# A nanobody against an actinomycete AAA family ATPase

The surface this nanobody covers is made of a helix, the ends of other helices and several nearby loops, together with the N-terminus of the chain. It belongs to the target, an AAA family ATPase from Actinomycetes, of which the sequence here may be a single domain. All structures and effects on binding below are computed, and none is measured.

Target sequence: MRAVVITGAPGVGKTRLGHQLVTRYGMPAAAMDCDPIVHPWNGGEEVYDLMASTVRAALPVYREWGARVVIVTGVVLAGRAYERFQKVFEELGAEAVYYGLRADPEALAARIESDAGGRLFVEGRLAERHLDAEVPDVPGVRLVDTTRLTLMEVADAVAALERADLGPTVTGG

Starting nanobody sequence: QVQLQESGGGLVQPGGSLRLSCAASGSVSDIVNMGWYRQPPGKQREWVATIKKDGTTFYADSVKGRFAISRDNAKNTVYLQMNDLKPEDTAVYYCNASTLTSDSWGQGTQVTVSS

Modelled complex:
Amino acid sequence: MRAVVITGAPGVGKTRLGHQLVTRYGMPAAAMDCDPIVHPWNGGEEVYDLMASTVRAALPVYREWGARVVIVTGVVLAGRAYERFQKVFEELGAEAVYYGLRADPEALAARIESDAGGRLFVEGRLAERHLDAEVPDVPGVRLVDTTRLTLMEVADAVAALERADLGPTVTGG
Amino acid sequence: QVQLQESGGGLVQPGGSLRLSCAASGSVSDIVNMGWYRQPPGKQREWVATIKKDGTTFYADSVKGRFAISRDNAKNTVYLQMNDLKPEDTAVYYCNASTLTSDSWGQGTQVTVSS
Repeated sequence: MRAVVITGAPGVGKTRLGHQLVTRYGMPAAAMDCDPIVHPWNGGEEVYDLMASTVRAALPVYREWGARVVIVTGVVLAGRAYERFQKVFEELGAEAVYYGLRADPEALAARIESDAGGRLFVEGRLAERHLDAEVPDVPGVRLVDTTRLTLMEVADAVAALERADLGPTVTGG
Repeated sequence: QVQLQESGGGLVQPGGSLRLSCAASGSVSDIVNMGWYRQPPGKQREWVATIKKDGTTFYADSVKGRFAISRDNAKNTVYLQMNDLKPEDTAVYYCNASTLTSDSWGQGTQVTVSS
């Protein structure tokens, strides 16, 4: 089973990206977003253990359902988080592939400010939105520059990279 | 833990049929689904079909209506019936078995569709 981890720049709509991608594999695929499921009250580093444990519990359910690909979003790969996810995927015998979405700081700021209602734009969350610098410290992470891309164009770019690995069953659009 | 052995490959003319077999041994009770992948010459391995423990089947669009996956639980064996074979079906076919925590692969069987 392939685990496709998508992380990085906020404001792209990574959950919606996962939903767009599942239709493109030409094989049983599913998407899971840890963000709405993993909302601890404190938000400390223990949240990374909770995220990893949640993924560890969920992936076997998707595998038993028959998924060949599971897209994992709503996770952070910064620091110790990457090591925790690597251990989970090794224990589950899953082949993990990591996509880091990046954008130029001005594009990130524009996306964050255009999020009406401010769920992404809080002063502390503006600091988090510079986490573009925290994605690339993952060996073999596939960087996707989203600076001038729409959600659908990001989906097309990721699908093209997936097609290079999995062959013509993966569609470009 | 789970060992897989494919058989039934060979040379066939376009429009012909072949039946592949995959016998599972070892921790076979842990298997939640089995399937077939294929690797065409010079290309990546691609998914073909899956059969779940409950008998539910899934097929790649390129093989729907031509291929049928089935299983014999008494023999721990999965079959791929391939009908109306085309030159583009030429590949090494690999059996796959999944448990909740692992994937196992066979060594592959060659299918060649040529006139």

Residues are numbered sequentially along each chain, without an antibody numbering scheme. In the starting model, the binder's CDR3 lies against the target's P60, R63 and E64 on the helix and reaches M1, R68, L92 and G93. CDR1 also meets R63, E64 and R68, while CDR2 touches the target's W65 and P28. The framework rests on the target's G26 to P28 loop and on A164 and D165. Each step makes one or more substitutions in the best design so far and is compared with that design.

## Step 1: L100R+S102R

Q: Is the L100R+S102R variant a poorer binder than the starting design?

A: No, it is predicted to be a better one. In CDR3, L100 lies against the target's P60 and E64, with its backbone hydrogen-bonded to R63. R100 keeps the P60 and R63 contacts and forms a salt bridge with E64. S102 only grazes the target's R63 and L92, whereas R102 hydrogen-bonds to the backbone of E91.

The new polar contacts seem to outweigh the loss of backbone hydrogen bonds from the binder's T99 to the target's R63 and from T101 to G93. Because the arginines arrive together, neither can take the credit alone. Both are carried forward.

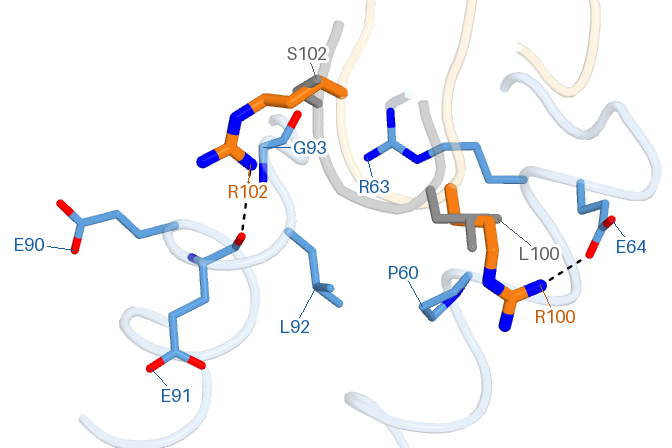
L100R+S102R near the target's P60, R63, E64 and E91, with old side chains in gray, new ones in orange and target residues in blue. The close-ups each come from a single predicted structure, whose polar contacts are dashed; only those that persist from model to model count as bonds in the text.

## Step 2: S98H

Q: Can the S98H variant out-bind the best design so far?

A: No, it is predicted to fall far short. The small S98 of CDR3 sits against the target's R63. With histidine there, the model finds no reliable placement for the binder, so the new contacts are unknown. A bulky ring may simply not fit so close to the arginine. S98 stays.

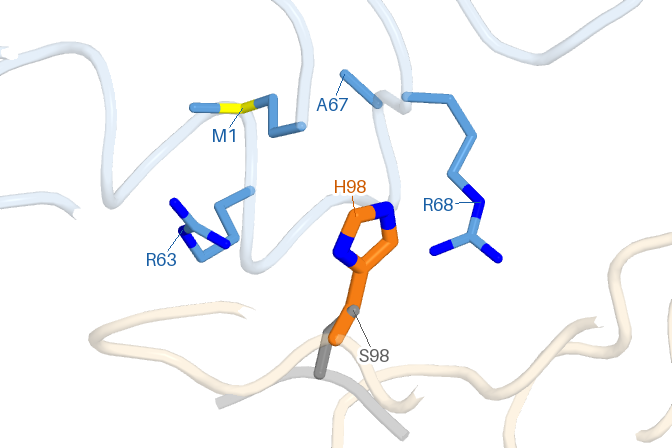
S98H beside the target's M1, R63 and R68.

## Step 3: K53R

Q: With K53R, would the binder hold the target more firmly?

A: No, the computed hold is about as firm as before. Neither lysine nor arginine at this CDR2 position makes lasting contact with the target. Exchanging one long, positive side chain for another away from the interface has little to alter, and K53 is kept.

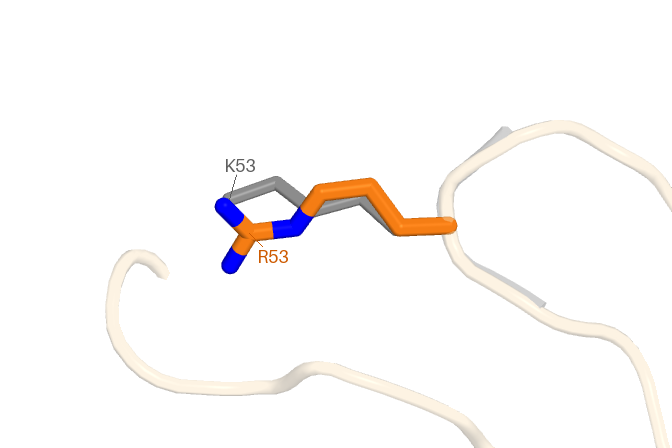
K53R, with no target residue near enough to be drawn.

## Step 4: F58H

Q: If the best design so far acquires F58H, which way does binding move?

A: Downward, by the prediction. F58 in CDR2 rests on the target's P28, a familiar pairing of an aromatic face with a proline ring. Histidine is smaller and more polar, and it makes no consistent contact with the target. Losing that nonpolar patch probably explains the decline, and the substitution is dropped.

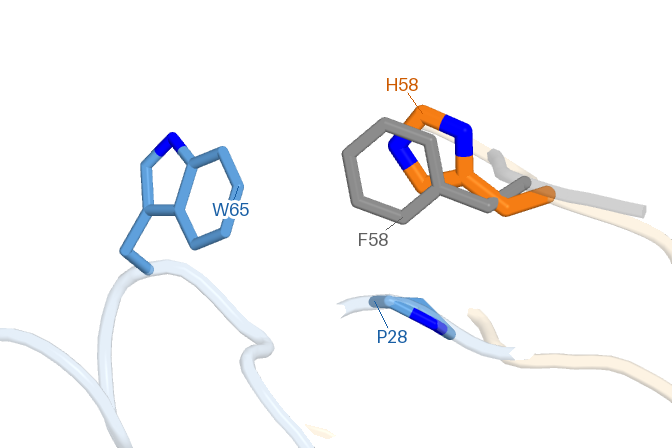
F58H next to the target's P28 and W65.

## Step 5: D103N

Q: Does D103N weaken or strengthen the binder's grip?

A: It greatly weakens the predicted grip. D103 in CDR3 forms a salt bridge with the target's R63 and a hydrogen bond to the backbone of M1. The asparagine variant has no trustworthy bound structure. Since asparagine keeps nearly the same size and shape, the missing negative charge is the likely cause. D103 remains.

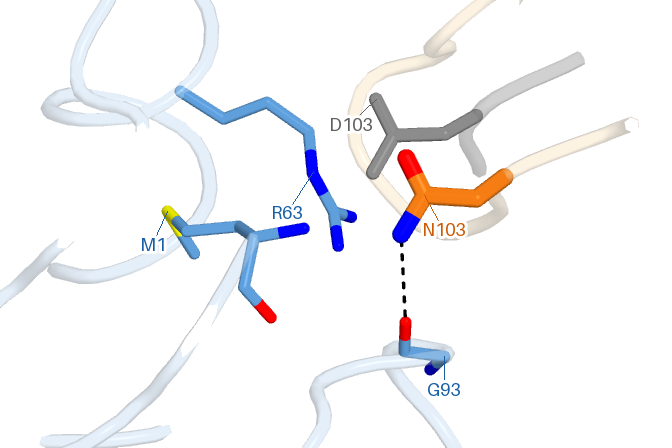
D103N with the target's M1, R63 and G93.

## Step 6: R100Y

Q: Is the R100Y variant a poorer binder than the best design so far?

A: Yes, it is modelled as a poorer binder. Like R100, the tyrosine touches the target's P60 and hydrogen-bonds through its backbone to R63. It also lies against E64, but a neutral hydrogen bond to that glutamate replaces the salt bridge. This suggests that charge pairing is worth more here than the ring's added packing. R100 is retained.

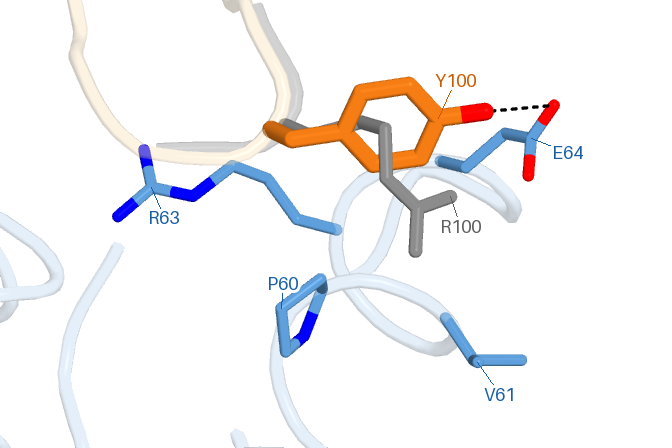
R100Y against the target's P60, R63 and E64.

## Step 7: D103T

Q: Can the D103T variant out-bind the best design so far?

A: No, its computed binding is far weaker. The binder's D103 links to the target's M1 and R63, and with threonine in its place the docking becomes uncertain. Threonine can hydrogen-bond but cannot balance an arginine's charge, which fits the result with asparagine. The aspartate stays.

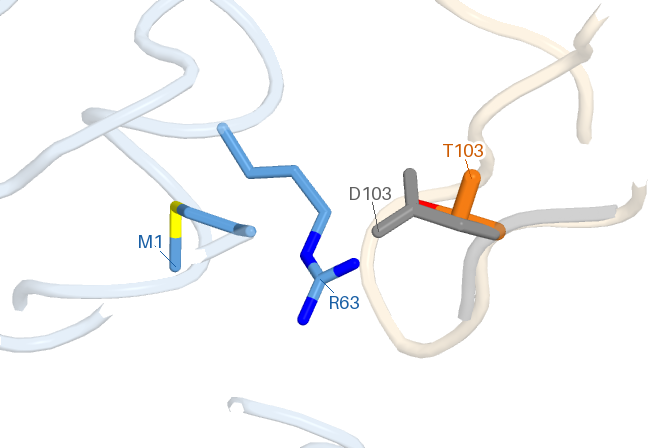
D103T near the target's M1 and R63, with the variant laid onto the earlier design's pose.

## Step 8: R100W

Q: Would the binder hold the target more firmly with R100W?

A: No, it is expected to hold much less firmly. R100 lies along the target's P60 and pairs with E64, while the tryptophan variant settles into no dependable position. Tryptophan gives up the charge, as tyrosine does, and its wider, rigid ring system may be harder to fit against the helix. It is not kept.

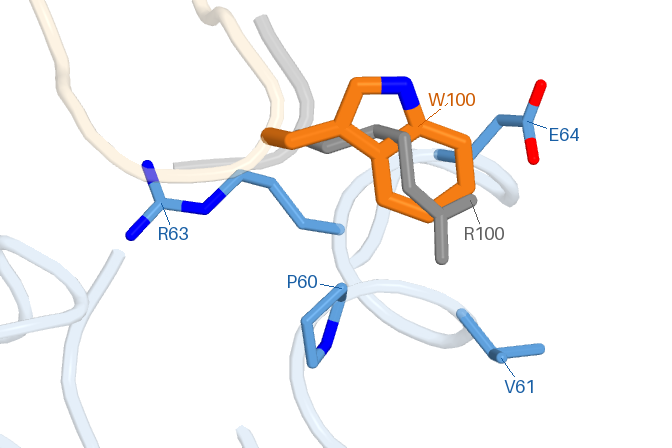
R100W by the target's P60, V61, R63 and E64.

## Step 9: R100D

Q: Which way does binding move if the best design so far takes on R100D?

A: Sharply downward, according to the model. The salt bridge from the binder's R100 to the target's E64 is no longer possible, and no credible complex emerges. Aspartate would bring a negative charge close to that glutamate, plausibly turning attraction into repulsion. The arginine remains.

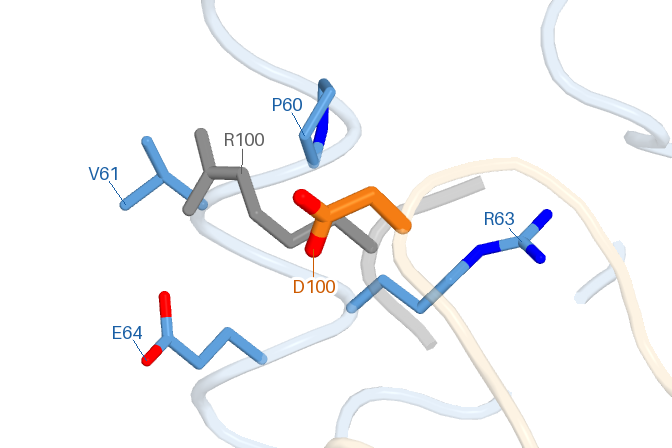
R100D near the target's P60, R63 and E64.

## Step 10: T50R+F58A

Q: Does T50R+F58A weaken or strengthen the grip on the target?

A: It weakens the computed grip by a wide margin. Both positions are in CDR2. T50 only brushes the target's R68, whereas R50 hydrogen-bonds to the backbone of W65 and rests on G66. Meanwhile, trimming F58 to alanine removes its contact with the target's P28.

That loss echoes F58H, and a new positive charge near the target's R68 may also be unwelcome. The effects cannot be separated, and neither substitution is carried forward.

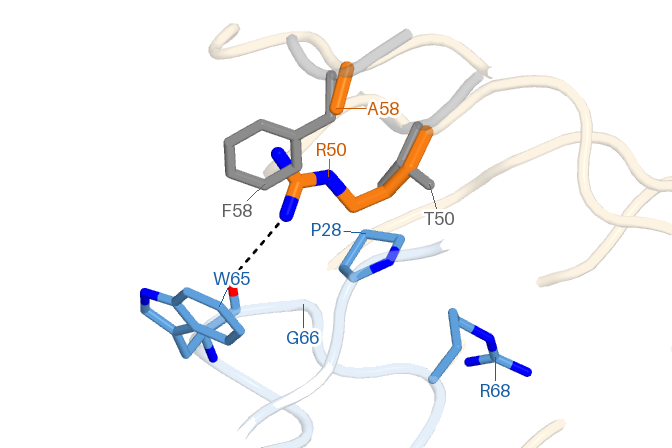
T50R+F58A with the target's P28, W65, G66 and R68.

## Step 11: T101M

Q: Is the T101M variant a poorer binder than the best design so far?

A: No, the prediction makes it a better binder. T101 in CDR3 touches the target's L92. Methionine keeps that contact, extends to P60 and gains a hydrogen bond from its backbone to R63. Its long, flexible, nonpolar side chain seems well suited to spanning the proline and leucine, which lie on different helices. M101 joins the best design so far.

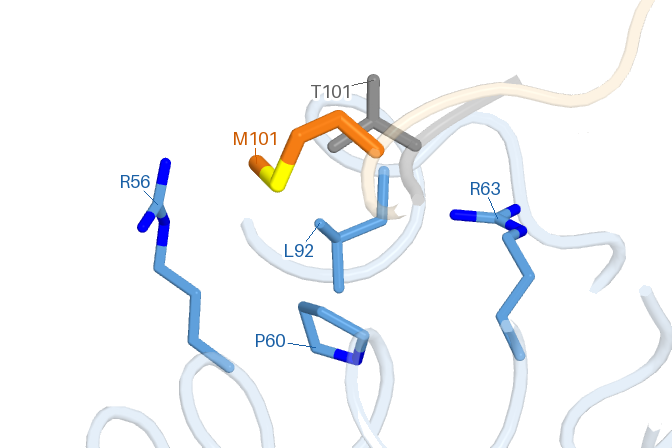
T101M among the target's P60, R63 and L92.

## Step 12: F58W

Q: Can the F58W variant out-bind the best design so far?

A: Yes, in the model it can. Where F58 meets just the target's P28, tryptophan covers P28, W65 and G66. The larger aromatic face probably buries more of this patch, consistent with the lost contact when histidine or alanine occupies the position. W58 is carried forward.

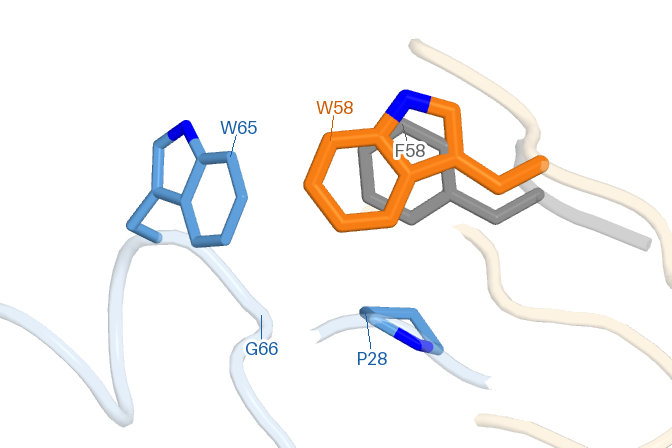
F58W against the target's P28, W65 and G66.

## Step 13: R100K

Q: Would R100K give the binder a firmer hold?

A: No, the predicted hold is about the same. At this stage R100 lies against both P60 and E64 of the target. Lysine gives up the P60 contact but preserves the packing and salt bridge with E64, along with the backbone hydrogen bond to R63. A positive charge on a long side chain appears to matter more than which residue supplies it. With no clear gain, R100 stays.

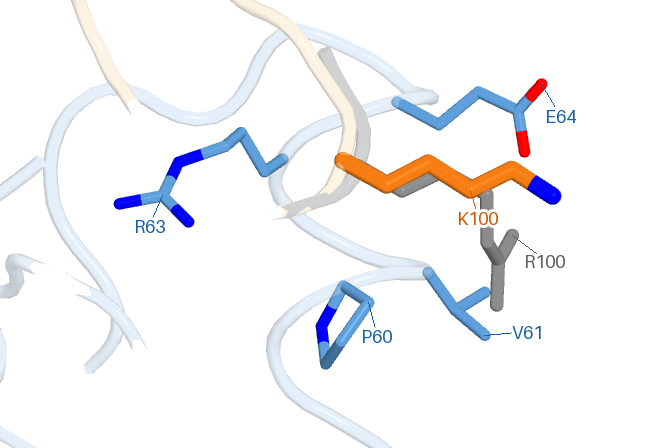
R100K beside the target's P60, R63 and E64.

## Step 14: R102Y+D103S

Q: If the best design so far acquires R102Y+D103S, where does binding go?

A: A long way down, as computed. By now the binder's R102 only skims the target's R63, E91, L92 and G93. D103, however, forms salt bridges with R63 and R68 and hydrogen-bonds to the backbone of M1. The variant cannot be placed with confidence.

Losing the aspartate could be enough to explain this, given D103N and D103T, although the tyrosine's own effect is unknown. Both substitutions are discarded.

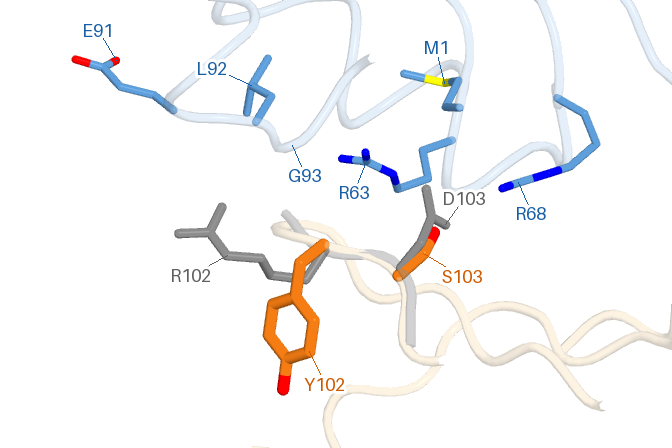
R102Y+D103S near the target's M1, R63, R68 and E91, with the variant laid onto the earlier design's pose.

## Step 15: N33D

Q: Does N33D weaken or strengthen the binder's grip?

A: It weakens the modelled grip severely. N33 in CDR1 hydrogen-bonds to the backbone of the target's R63, and the aspartate variant yields no reliable complex. An acid might seem attractive near the target's arginines. But asparagine's amide probably donates its hydrogen bond to a backbone carbonyl, which a charged aspartate cannot do, and the target's E64 is also close. N33 is kept.

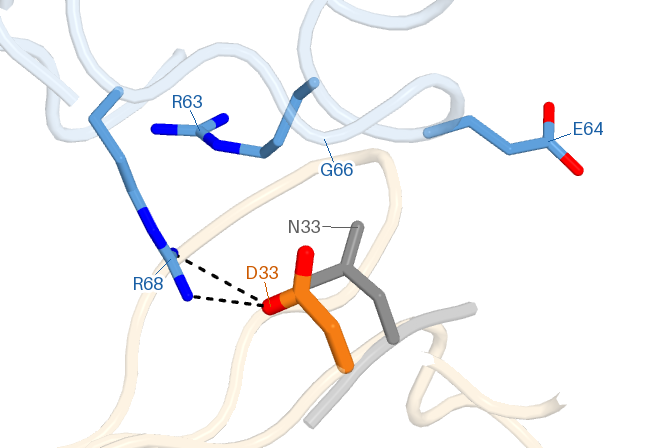
N33D with the target's R63, E64 and R68.

## Step 16: R100I+D103V

Q: Is the R100I+D103V variant a poorer binder than the best design so far?

A: Yes, it is predicted to be far poorer. The binder's R100 pairs with the target's E64, and its D103 with R63 and R68. Branched, nonpolar side chains can form none of these salt bridges, and the model no longer finds a convincing fit. This agrees with earlier losses of charge at each position, though the share due to each substitution is unknown. Neither is adopted.

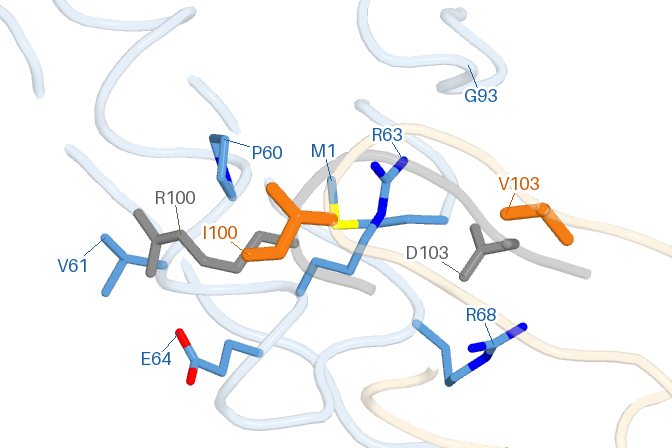
R100I+D103V near the target's M1, P60, R63, E64 and R68.

## Step 17: R100Y

Q: With M101 and W58 now in place, can the R100Y variant out-bind the best design so far?

A: No, its predicted binding falls short again. Tyrosine matches arginine's packing against the target's P60 and E64 and its backbone hydrogen bond to R63. The remaining difference is a hydrogen bond to E64 in place of a salt bridge, which again points to the charge. R100 stays.

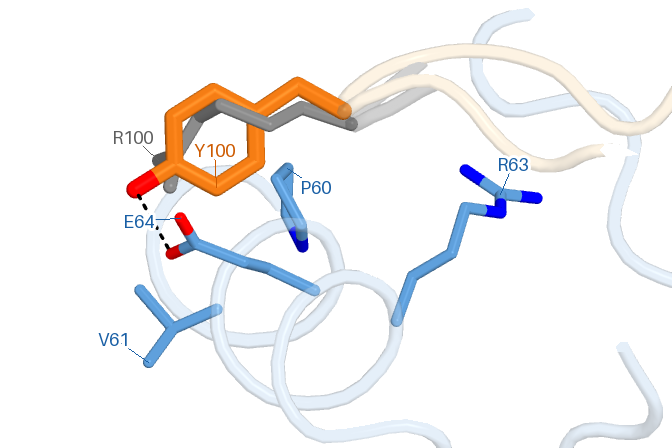
R100Y alongside the target's P60, V61, R63 and E64.

## The resulting design

The best design overall carries F58W+L100R+T101M+S102R. It is predicted to bind far better than the starting nanobody, and its interface is modelled with confidence.

Final nanobody sequence: QVQLQESGGGLVQPGGSLRLSCAASGSVSDIVNMGWYRQPPGKQREWVATIKKDGTTWYADSVKGRFAISRDNAKNTVYLQMNDLKPEDTAVYYCNASTRMRDSWGQGTQVTVSS

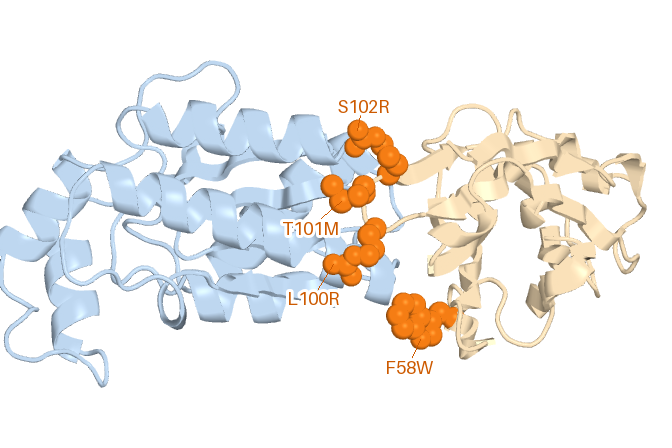
The whole final complex, with the target in pale blue, the binder in pale orange and the side chains that differ from the start as orange spheres.

## What this target wants from a binder

The predictions favor complementary charges in CDR3. Binder position 103 calls for aspartate, facing the target's R63 and R68, and every variant lacking it fares far worse. Position 100 calls for a long, positive side chain to pair with the target's E64, with arginine and lysine serving about equally. The case for R102 is less clear, since it is never tested alone and its contacts fade.

Around these charges, the models favor broad nonpolar contact: methionine at binder position 101 across the target's P60 and L92, and tryptophan at 58 over P28, W65 and G66. They also favor keeping the small S98 and the hydrogen-bonding amide of N33, both next to the target's R63. The binder's V32, Y37, Q44, E46, W47 and K52 contact the target too, but their preferences are untested.

The changes the predictions discourage are a neutral residue at 103, an aromatic or acidic one at 100, a smaller side chain at 58, a bulky ring at 98 and an acid at 33.